# Lecture Notes: Single Mutations in a Minibinder Against an Intein N-terminal Splicing Region

The target is the intein N-terminal splicing region from Flavobacteriaceae.

Target sequence: MKKLLVFTLIFAGTLGTLNAQNIKFKKGDVLIDGVSCLDYTSSSTNAEIITKDGNQTIILKYIRTGVGHNGGLYTKVVFVEQEKSFTSKSYIFNKKLLVKKLLSDAVIVDCGIDESKIDKFIMKYDEGIEETLVRH

Starting binder, the first incumbent: MSPKERRQLRKELIQEFRQENAAAGPKGTQYDEDEIKDMVDFLLRNFEDPEDMRAVLREWVAA

In silico complex, binder last:
Amino acid sequence: MKKLLVFTLIFAGTLGTLNAQNIKFKKGDVLIDGVSCLDYTSSSTNAEIITKDGNQTIILKYIRTGVGHNGGLYTKVVFVEQEKSFTSKSYIFNKKLLVKKLLSDAVIVDCGIDESKIDKFIMKYDEGIEETLVRH
Amino acid sequence: MSPKERRQLRKELIQEFRQENAAAGPKGTQYDEDEIKDMVDFLLRNFEDPEDMRAVLREWVAA
Repeated sequence: MKKLLVFTLIFAGTLGTLNAQNIKFKKGDVLIDGVSCLDYTSSSTNAEIITKDGNQTIILKYIRTGVGHNGGLYTKVVFVEQEKSFTSKSYIFNKKLLVKKLLSDAVIVDCGIDESKIDKFIMKYDEGIEETLVRH
Repeated sequence: MSPKERRQLRKELIQEFRQENAAAGPKGTQYDEDEIKDMVDFLLRNFEDPEDMRAVLREWVAA
């Protein structure tokens, strides 16, 4: 029997990069570092970010109550398939910022949605705007 | 606001946005010229106070 000494070089380093990813919106494509990763639609009042398989949708809405500072403008983000949402007015999200934050918090991974990360993402950004509205 | 004042404010916001992009570097959110113009026009449509517009654009770039 021959004994083979195998030198296993274990580099237990994860090379984390903190570089911002390049995000562009072109003709219905969300390009991440030049690669079409997601689909989108956009209007003056909302944007939708859609996985390529069409199975998951995230909606960004611009909402005005008509009352208060800046006409009561806030943003609402809806995770359609999970039936979850949050609202924010300290952050006025735009579609690029939303995708950046979703990437940074690993909600978007490998051009898909990791739904196990959504609750923590909501907790980080939710301001409960619709729960604080008062009707007269 | 007069149309002249609005055009002057638009120019100022575009210039400020460009400066914030440059100052933030790769750690900030980068916007190209077409995006900057679109986002400034969004600010002008949705905000009344120029200082609120400046605060939002700074947060967009810094975030």

All structures and effects below were computed: each complex was predicted and then judged at its binding interface, and nothing was measured in a laboratory.

## Pro26Glu

If the starting binder was edited by Pro26Glu, it was predicted to bind the target just as strongly. The incumbent therefore stayed as it was.

Binder residue 26 sits in the loop leading into the interface. The original proline made only slight contact with target Ala20, and the glutamate that replaced it made no lasting contact with the target at all. Elsewhere, binder Asp32 lost its salt bridge with target Lys24. The mutation brought in a negative charge, but at a position with little to hold on to, which probably explains why the side chain mattered so little.

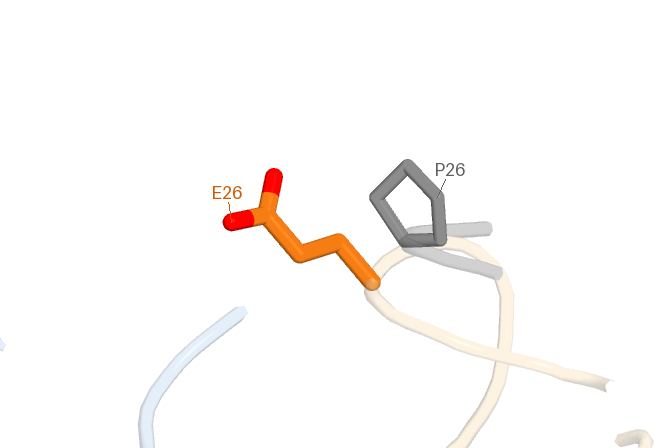
Close-up of Pro26Glu, with the old side chain in gray, the new one in orange and the target in blue; no target residue is close enough to be drawn. These views use one predicted model apiece and draw its polar contacts as dashes; the discussion ignores those that don't recur across predictions.

## Glu59Asn

Looked at Glu59Asn next, and the predicted call was enhanced binding. The mutant became the new incumbent.

Residue 59 lies in the binder's third helix. The original glutamate rested against target Tyr91. Asparagine kept that contact and added a hydrogen bond from its side chain to the backbone of target Ser90. The gain came despite losses elsewhere: binder Thr29 gave up a hydrogen bond to Lys100, Asp52 its contact with His69, and Ala63 its contact with Leu97. A likely reason is that a short, neutral, polar side chain suited this spot, where it could pair with the backbone and still touch the tyrosine.

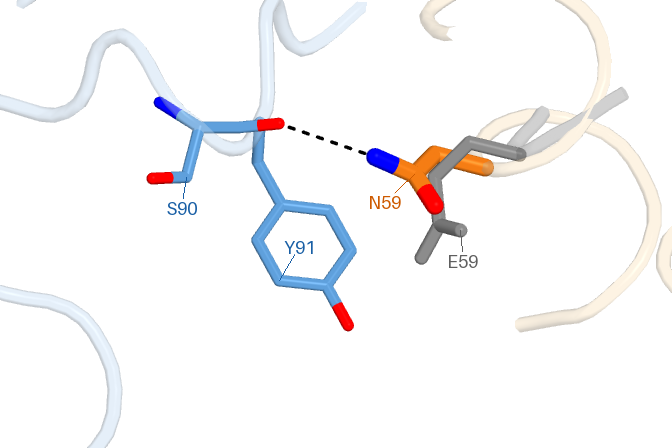
Close-up of Glu59Asn, with target residues Ser90 and Tyr91 drawn.

## Lys27Leu

Lys27Leu left the binder, by prediction, an equally good binder. The incumbent, carrying Asn59, was kept.

Binder residue 27 is in the same loop as residue 26. Its recorded contact was a hydrogen bond from its own backbone to target Lys100, and that bond was present both before and after the mutation. Exchanging a charged side chain for a greasy one changes a great deal chemically, but here the side chain was not what held the target. That probably accounts for the unchanged prediction.

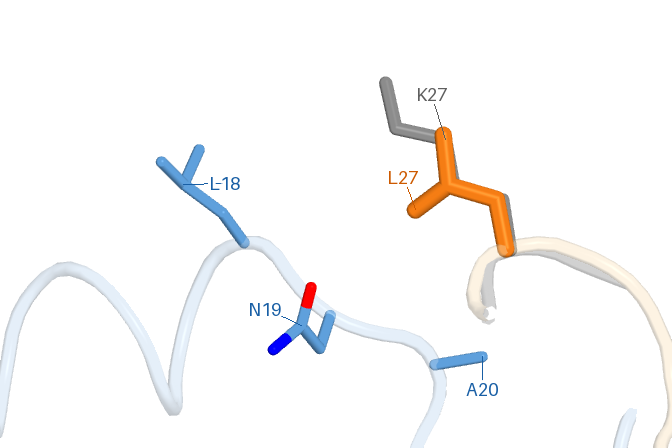
Close-up of Lys27Leu, with target residues Leu18, Asn19 and Ala20 drawn.

## Ala63Gly

For the Ala63Gly mutant, the predicted strength of binding grew, and it became the new incumbent.

Residue 63 is the last residue of the binder. In the incumbent, the alanine made only light contact with target Tyr91, Leu97, Lys100 and Lys101. With glycine, the binder's backbone formed a hydrogen bond to Lys101. Binder Asp52, some distance away, also regained its contact with target His69. Glycine has no side chain beyond a hydrogen, so the smaller residue may have let the chain end settle more favorably.

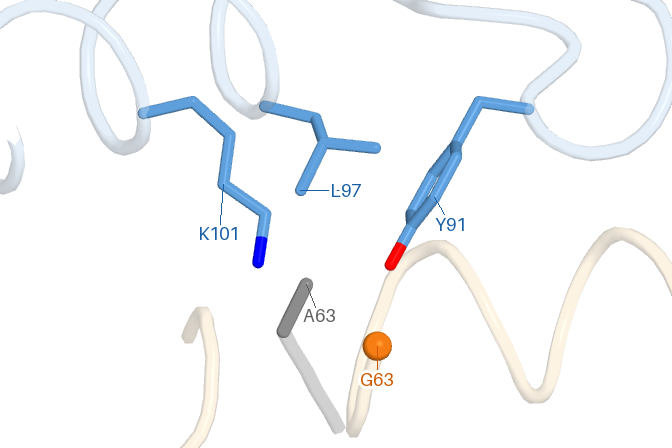
Close-up of Ala63Gly, with target residues Tyr91, Leu97 and Lys101 drawn.

## Asp32Ile

Following Asp32Ile, the target was predicted to be bound far worse than by the incumbent, which was retained.

Binder residue 32 is in the loop just before the second helix. Its aspartate formed a salt bridge with target Lys24. Isoleucine had only faint contact with target Ala20 and Asn22, and the whole binder took up a different placement. In that placement Thr29 bonded to Lys101, the backbone of Gln30 to Lys100, and Tyr31 touched Leu97. The backbone bonds from Lys27 to Lys100 and from Gln30 to Lys96 were lost, as was Thr29's contact with Lys96. An uncharged, greasy side chain cannot pair with a lysine, which is a plausible root of the trouble.

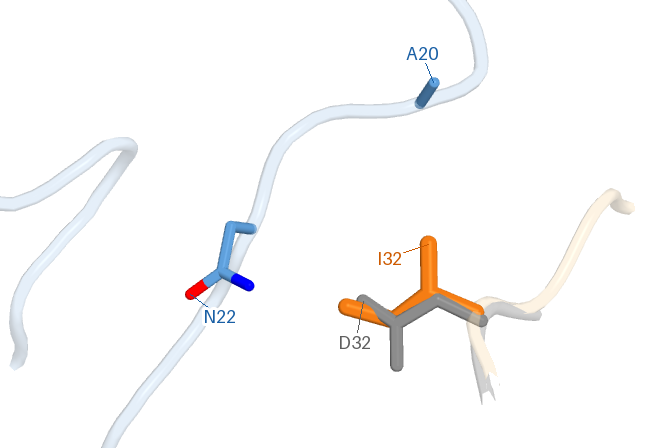
Close-up of Asp32Ile, with the old binder laid onto the new pose and target residues Ala20 and Asn22 drawn.

## Tyr31Phe

If the incumbent was edited by Tyr31Phe, it was predicted to bind the target far less strongly. The mutant was set aside.

Binder residue 31 neighbors Asp32 in the loop. The tyrosine made a hydrogen bond to target Asn94 and lay against Lys96. Phenylalanine still touched both residues, but without the hydrogen bond. The two side chains differ by a single hydroxyl group, so the loss of that polar group is the likeliest explanation for the large drop.

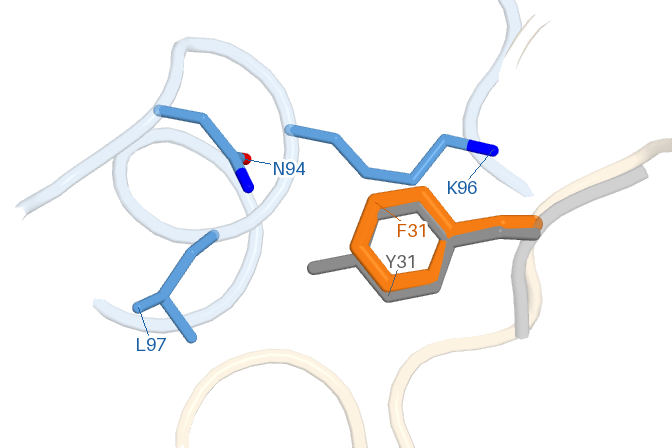
Close-up of Tyr31Phe, with target residues Asn94, Lys96 and Leu97 drawn.

## Glu35Asp

Looked at Glu35Asp, and the predicted call was reduced binding. The incumbent stayed.

Residue 35 is in the binder's second helix, where its glutamate formed a salt bridge with target Lys96. The aspartate formed the same salt bridge. Charge was therefore preserved and only length changed, aspartate being one carbon shorter. That shorter reach may have made for a less favorable fit, though the listed contacts do not show it.

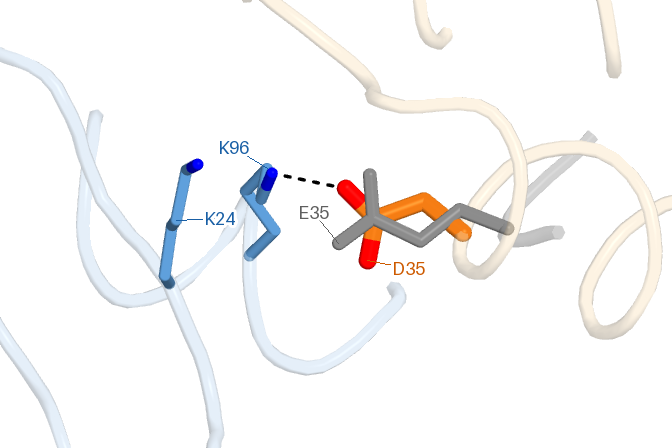
Close-up of Glu35Asp, with target residues Lys24 and Lys96 drawn.

## Gly28Ala

Gly28Ala left the binder a weaker binder, according to the prediction, and the incumbent was kept.

Binder residue 28 sits in the loop between Lys27 and Thr29. Both the glycine and the alanine had no more than marginal contact with target Lys100, and nothing else at the interface was seen to change. The contacts therefore do not explain the result. Alanine is the larger residue by one methyl group, so a lack of room in this loop is a possibility, but only that.

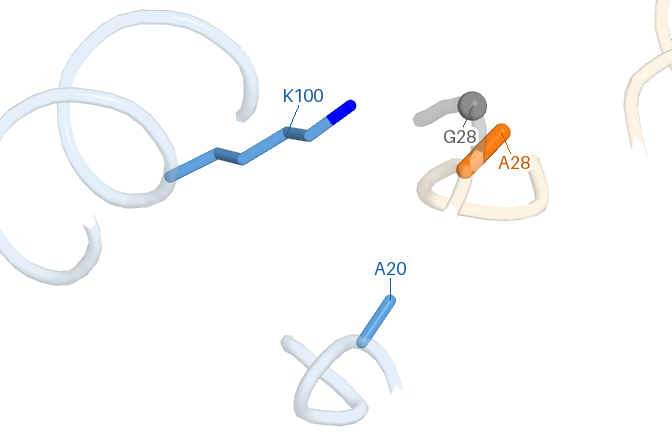
Close-up of Gly28Ala, with target residues Ala20 and Lys100 drawn.

## Tyr31Thr

For the Tyr31Thr mutant, the predicted strength of binding shrank severely. The incumbent was unchanged.

This returned to the loop tyrosine that bonded to target Asn94 and lay against Lys96. With threonine, the prediction did not settle on a trustworthy placement of the binder, so there are no new contacts to compare. Threonine does carry a hydroxyl group, but it is much smaller than tyrosine and has no aromatic ring. A hydroxyl alone was evidently not enough at this position.

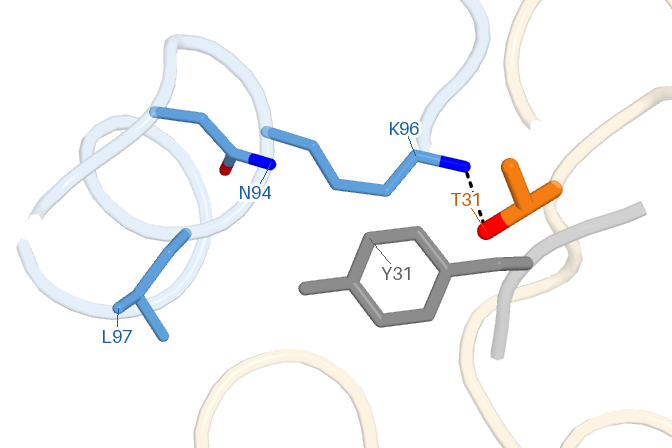
Close-up of Tyr31Thr, with target residues Asn94, Lys96 and Leu97 drawn.

## Gly63Pro

Following Gly63Pro, the target was predicted to be bound worse than by the incumbent, which remained in place.

At the binder's last residue, proline kept the backbone hydrogen bond to target Lys101 that glycine had made. Farther off, binder Met39 lost its contact with target Asn94. The surviving bond shows that this interaction alone did not secure the better prediction. Proline is bulkier and stiffer than glycine, which may have been less welcome at the chain end.

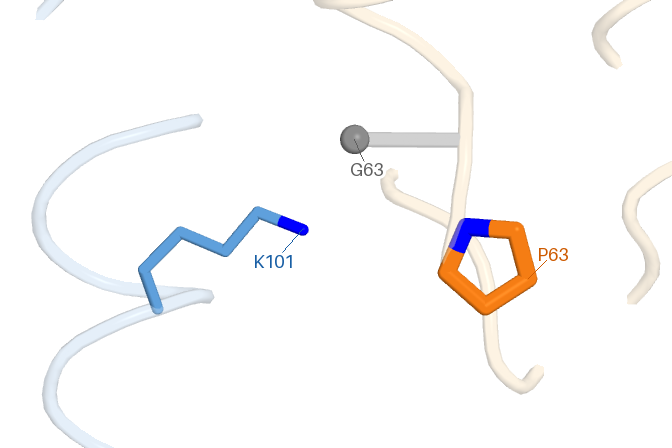
Close-up of Gly63Pro, with the old binder laid onto the new pose and target residue Lys101 drawn.

## Asp52Pro

If the incumbent was edited by Asp52Pro, it was predicted to bind the target just as strongly. The incumbent was not replaced.

Residue 52 is in the binder's third helix. The aspartate made hydrogen bonds to target His69 and Asn70 and also rested against His69. Proline, which cannot offer a comparable polar side chain, kept only a passing contact with Asn70. On paper that is a real loss, yet the prediction did not register it, and the contacts do not say why. A visible hydrogen bond is not always one the interface depends on.

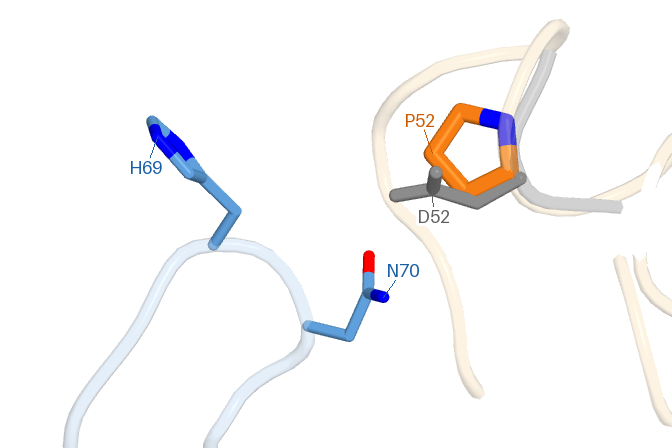
Close-up of Asp52Pro, with target residues His69 and Asn70 drawn.

## Val56Ala

Looked at Val56Ala, and the predicted call was reduced binding. The incumbent stayed.

Residue 56 is one turn further along the third helix. Its valine pressed against target Ile92, a contact between two greasy side chains. Alanine was left with no lasting contact with the target. The smaller side chain probably gave up useful hydrophobic surface.

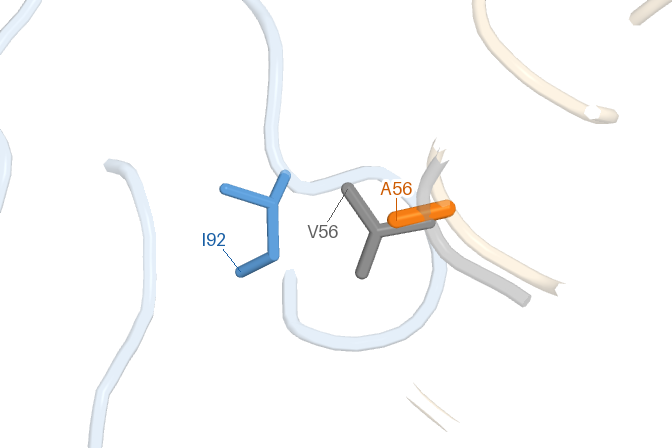
Close-up of Val56Ala, with target residue Ile92 drawn.

## Phe42Trp

Phe42Trp left the binder a stronger binder, as predicted, and it became the new incumbent.

Residue 42 is in the binder's second helix. Phenylalanine sat against target Tyr62 and Ile92, and tryptophan met the same two residues. The list of partners did not change, but the side chain did: tryptophan is a larger aromatic, and its extra surface may have filled this hydrophobic site better.

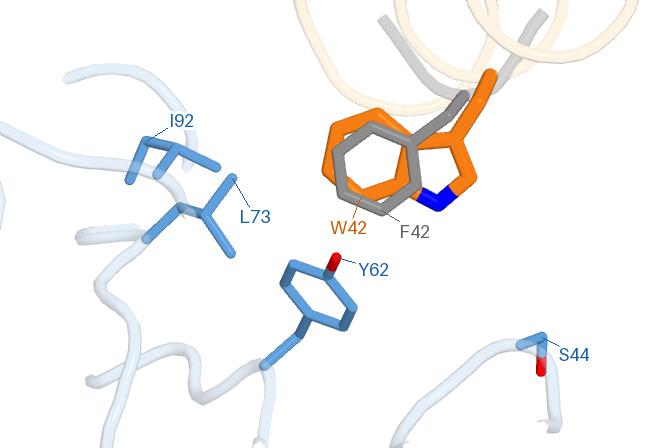
Close-up of Phe42Trp, with target residues Ser44, Tyr62, Leu73 and Ile92 drawn.

## Asn59Tyr

For the Asn59Tyr mutant, the predicted strength of binding persisted. The incumbent was kept.

The binder's Asn59 had bonded through its side chain to the backbone of target Ser90 while touching Tyr91. Tyrosine lost that hydrogen bond, kept the contact with Tyr91 and added one with Leu97. Binder Thr29 also gained a hydrogen bond to target Lys100. A large aromatic side chain may have made up in surface what it gave away in polar pairing, so this position seems open to more than one solution.

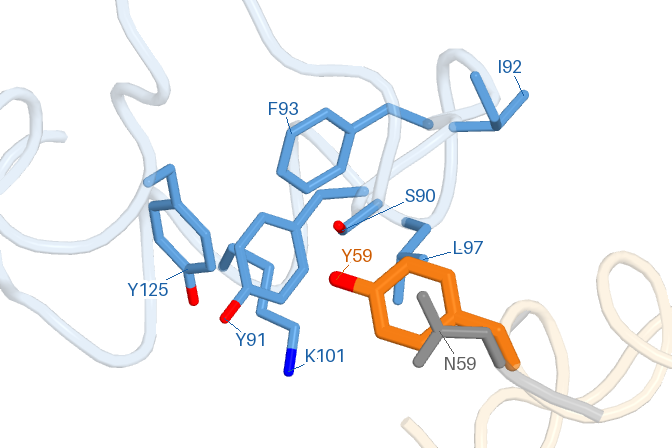
Close-up of Asn59Tyr, with target residues Ser90, Tyr91, Ile92, Phe93, Leu97, Lys101 and Tyr125 drawn.

## Asp32Gln

Following Asp32Gln, the target was predicted to be bound far worse than by the incumbent, which was retained.

Glutamine is polar but neutral. It replaced the aspartate's salt bridge to target Lys24 with a hydrogen bond from its side chain to the backbone of Ala20. The binder again moved to another placement: Thr29 bonded to Lys101, the backbone of Gln30 to Lys100, and Tyr31 touched Lys100, while the earlier backbone bonds from Lys27 and Gln30 disappeared, along with Thr29's contact with Lys96. Polarity without negative charge did not appear to be enough here.

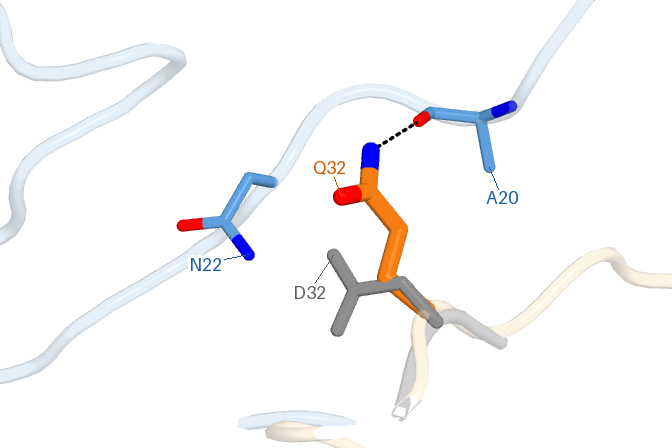
Close-up of Asp32Gln, with the old binder laid onto the new pose and target residues Ala20 and Asn22 drawn.

## Gly28Leu

If the incumbent was edited by Gly28Leu, it was predicted to bind the target far less strongly. The mutant was dropped.

As with glycine, leucine at this loop position of the binder came only marginally near target Lys100. The damage showed elsewhere: binder Thr29 lost its contact with Lys100, and the backbone of Glu48 lost its hydrogen bond to Asn70. Leucine is far bulkier than glycine, and its size probably disturbed the loop without earning any contact in return.

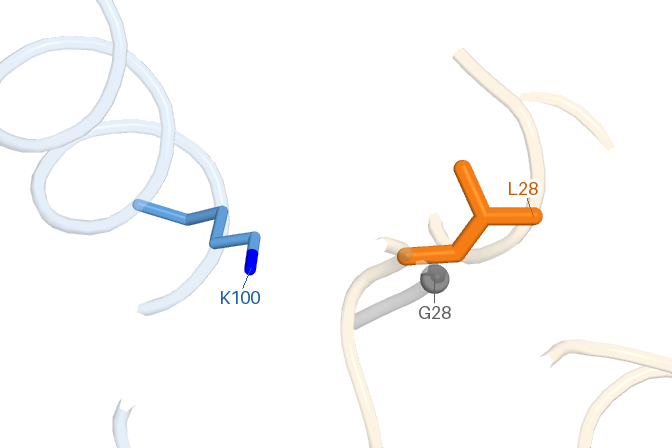
Close-up of Gly28Leu, with target residue Lys100 drawn.

## Tyr31Ala

Looked at Tyr31Ala, and the predicted call was sharply reduced binding. The incumbent stayed.

Alanine removed both the ring and the hydroxyl group, leaving only weak contact with target Lys24 and Lys96. Some neighbors rearranged: the backbone of binder Thr29 bonded to Lys96, and Met39 touched Lys96. Against that, Thr29 lost Lys100, Met39 lost Asn94, and Asn59 lost Tyr91. So small a side chain probably could not replace what the tyrosine had supplied.

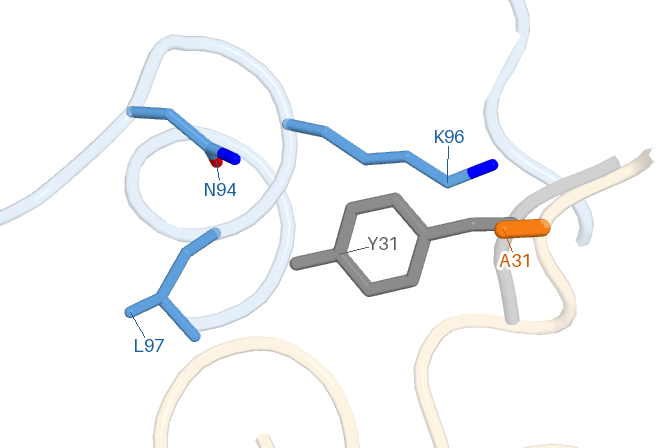
Close-up of Tyr31Ala, with target residues Asn94, Lys96 and Leu97 drawn.

## Asp32Glu

Asp32Glu left the binder, by prediction, an equally good binder. The incumbent was not replaced.

Glutamate has the same negative charge as aspartate and is one carbon longer. It came only loosely near target Lys24, and the salt bridge was no longer seen. Since the prediction held, the formal salt bridge may matter less than having a negative charge close to this lysine.

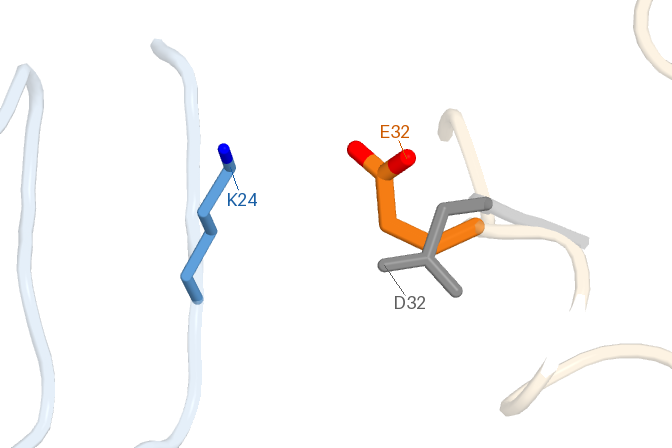
Close-up of Asp32Glu, with target residue Lys24 drawn.

## Trp42Leu

For the Trp42Leu mutant, the predicted strength of binding shrank greatly. The incumbent was kept.

Leucine held on to target Tyr62 but lost Ile92. Binder Thr29 gained a hydrogen bond to Lys100 and Arg45 touched Ser44, while Lys27 lost its backbone bond to Lys100 and Asn59 lost both Ser90 and Tyr91. Leucine is greasy but smaller than tryptophan and not aromatic, so hydrophobicity alone probably did not satisfy this site.

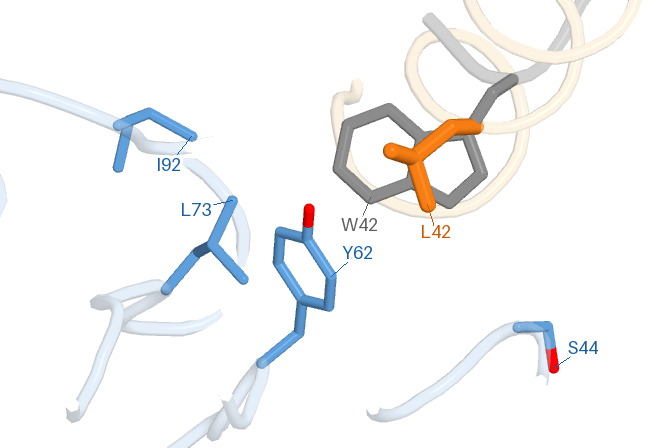
Close-up of Trp42Leu, with target residues Ser44, Tyr62, Leu73 and Ile92 drawn.

## The Final Design

The last incumbent was the best design overall. It carried Glu59Asn, Ala63Gly and Phe42Trp, and it was predicted to bind far more strongly than the starting binder.

Final binder sequence: MSPKERRQLRKELIQEFRQENAAAGPKGTQYDEDEIKDMVDWLLRNFEDPEDMRAVLRNWVAG

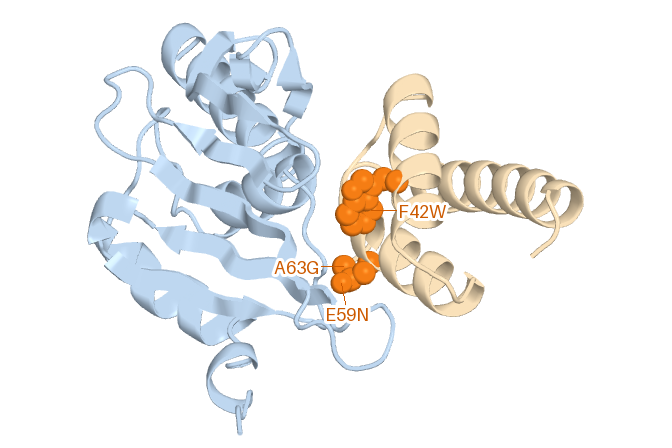
The whole final complex, with the target in pale blue, the binder in pale orange and the side chains that differ from the start shown as orange spheres.

## What This Target Wants from a Binder

The predictions favor a binder that meets the target's lysines with negative charge and its greasy patch with aromatic bulk.

In the binder's loop, position 31 was the most demanding. Tyrosine was favored over phenylalanine, threonine and alanine, which suggests that ring and hydroxyl are needed together, near target Asn94 and Lys96. Position 32 should carry a negative charge near target Lys24: aspartate and glutamate were predicted to be equal, while isoleucine and glutamine were much worse. Position 28 should stay glycine, since the penalty grew from alanine to leucine. Positions 26 and 27 tolerated the one change tried at each.

In the second helix, position 42 wants a large aromatic against target Tyr62 and Ile92, with tryptophan ahead of phenylalanine and leucine far behind tryptophan. Position 35 favored glutamate over the shorter aspartate near Lys96.

In the third helix, position 56 favored valine over alanine against Ile92. Position 59 accepted asparagine or tyrosine equally, and asparagine was favored over the original glutamate. Position 52 tolerated proline despite the lost hydrogen bonds. At the chain end, position 63 favored glycine over both alanine and proline.

What to avoid, then, is bulk at position 28, neutral side chains at 32, and any trimming of the aromatic residues at 31 and 42. Contact lists are a guide rather than a verdict: some lost bonds carried no predicted cost, and some losses in predicted strength left the contacts almost unchanged.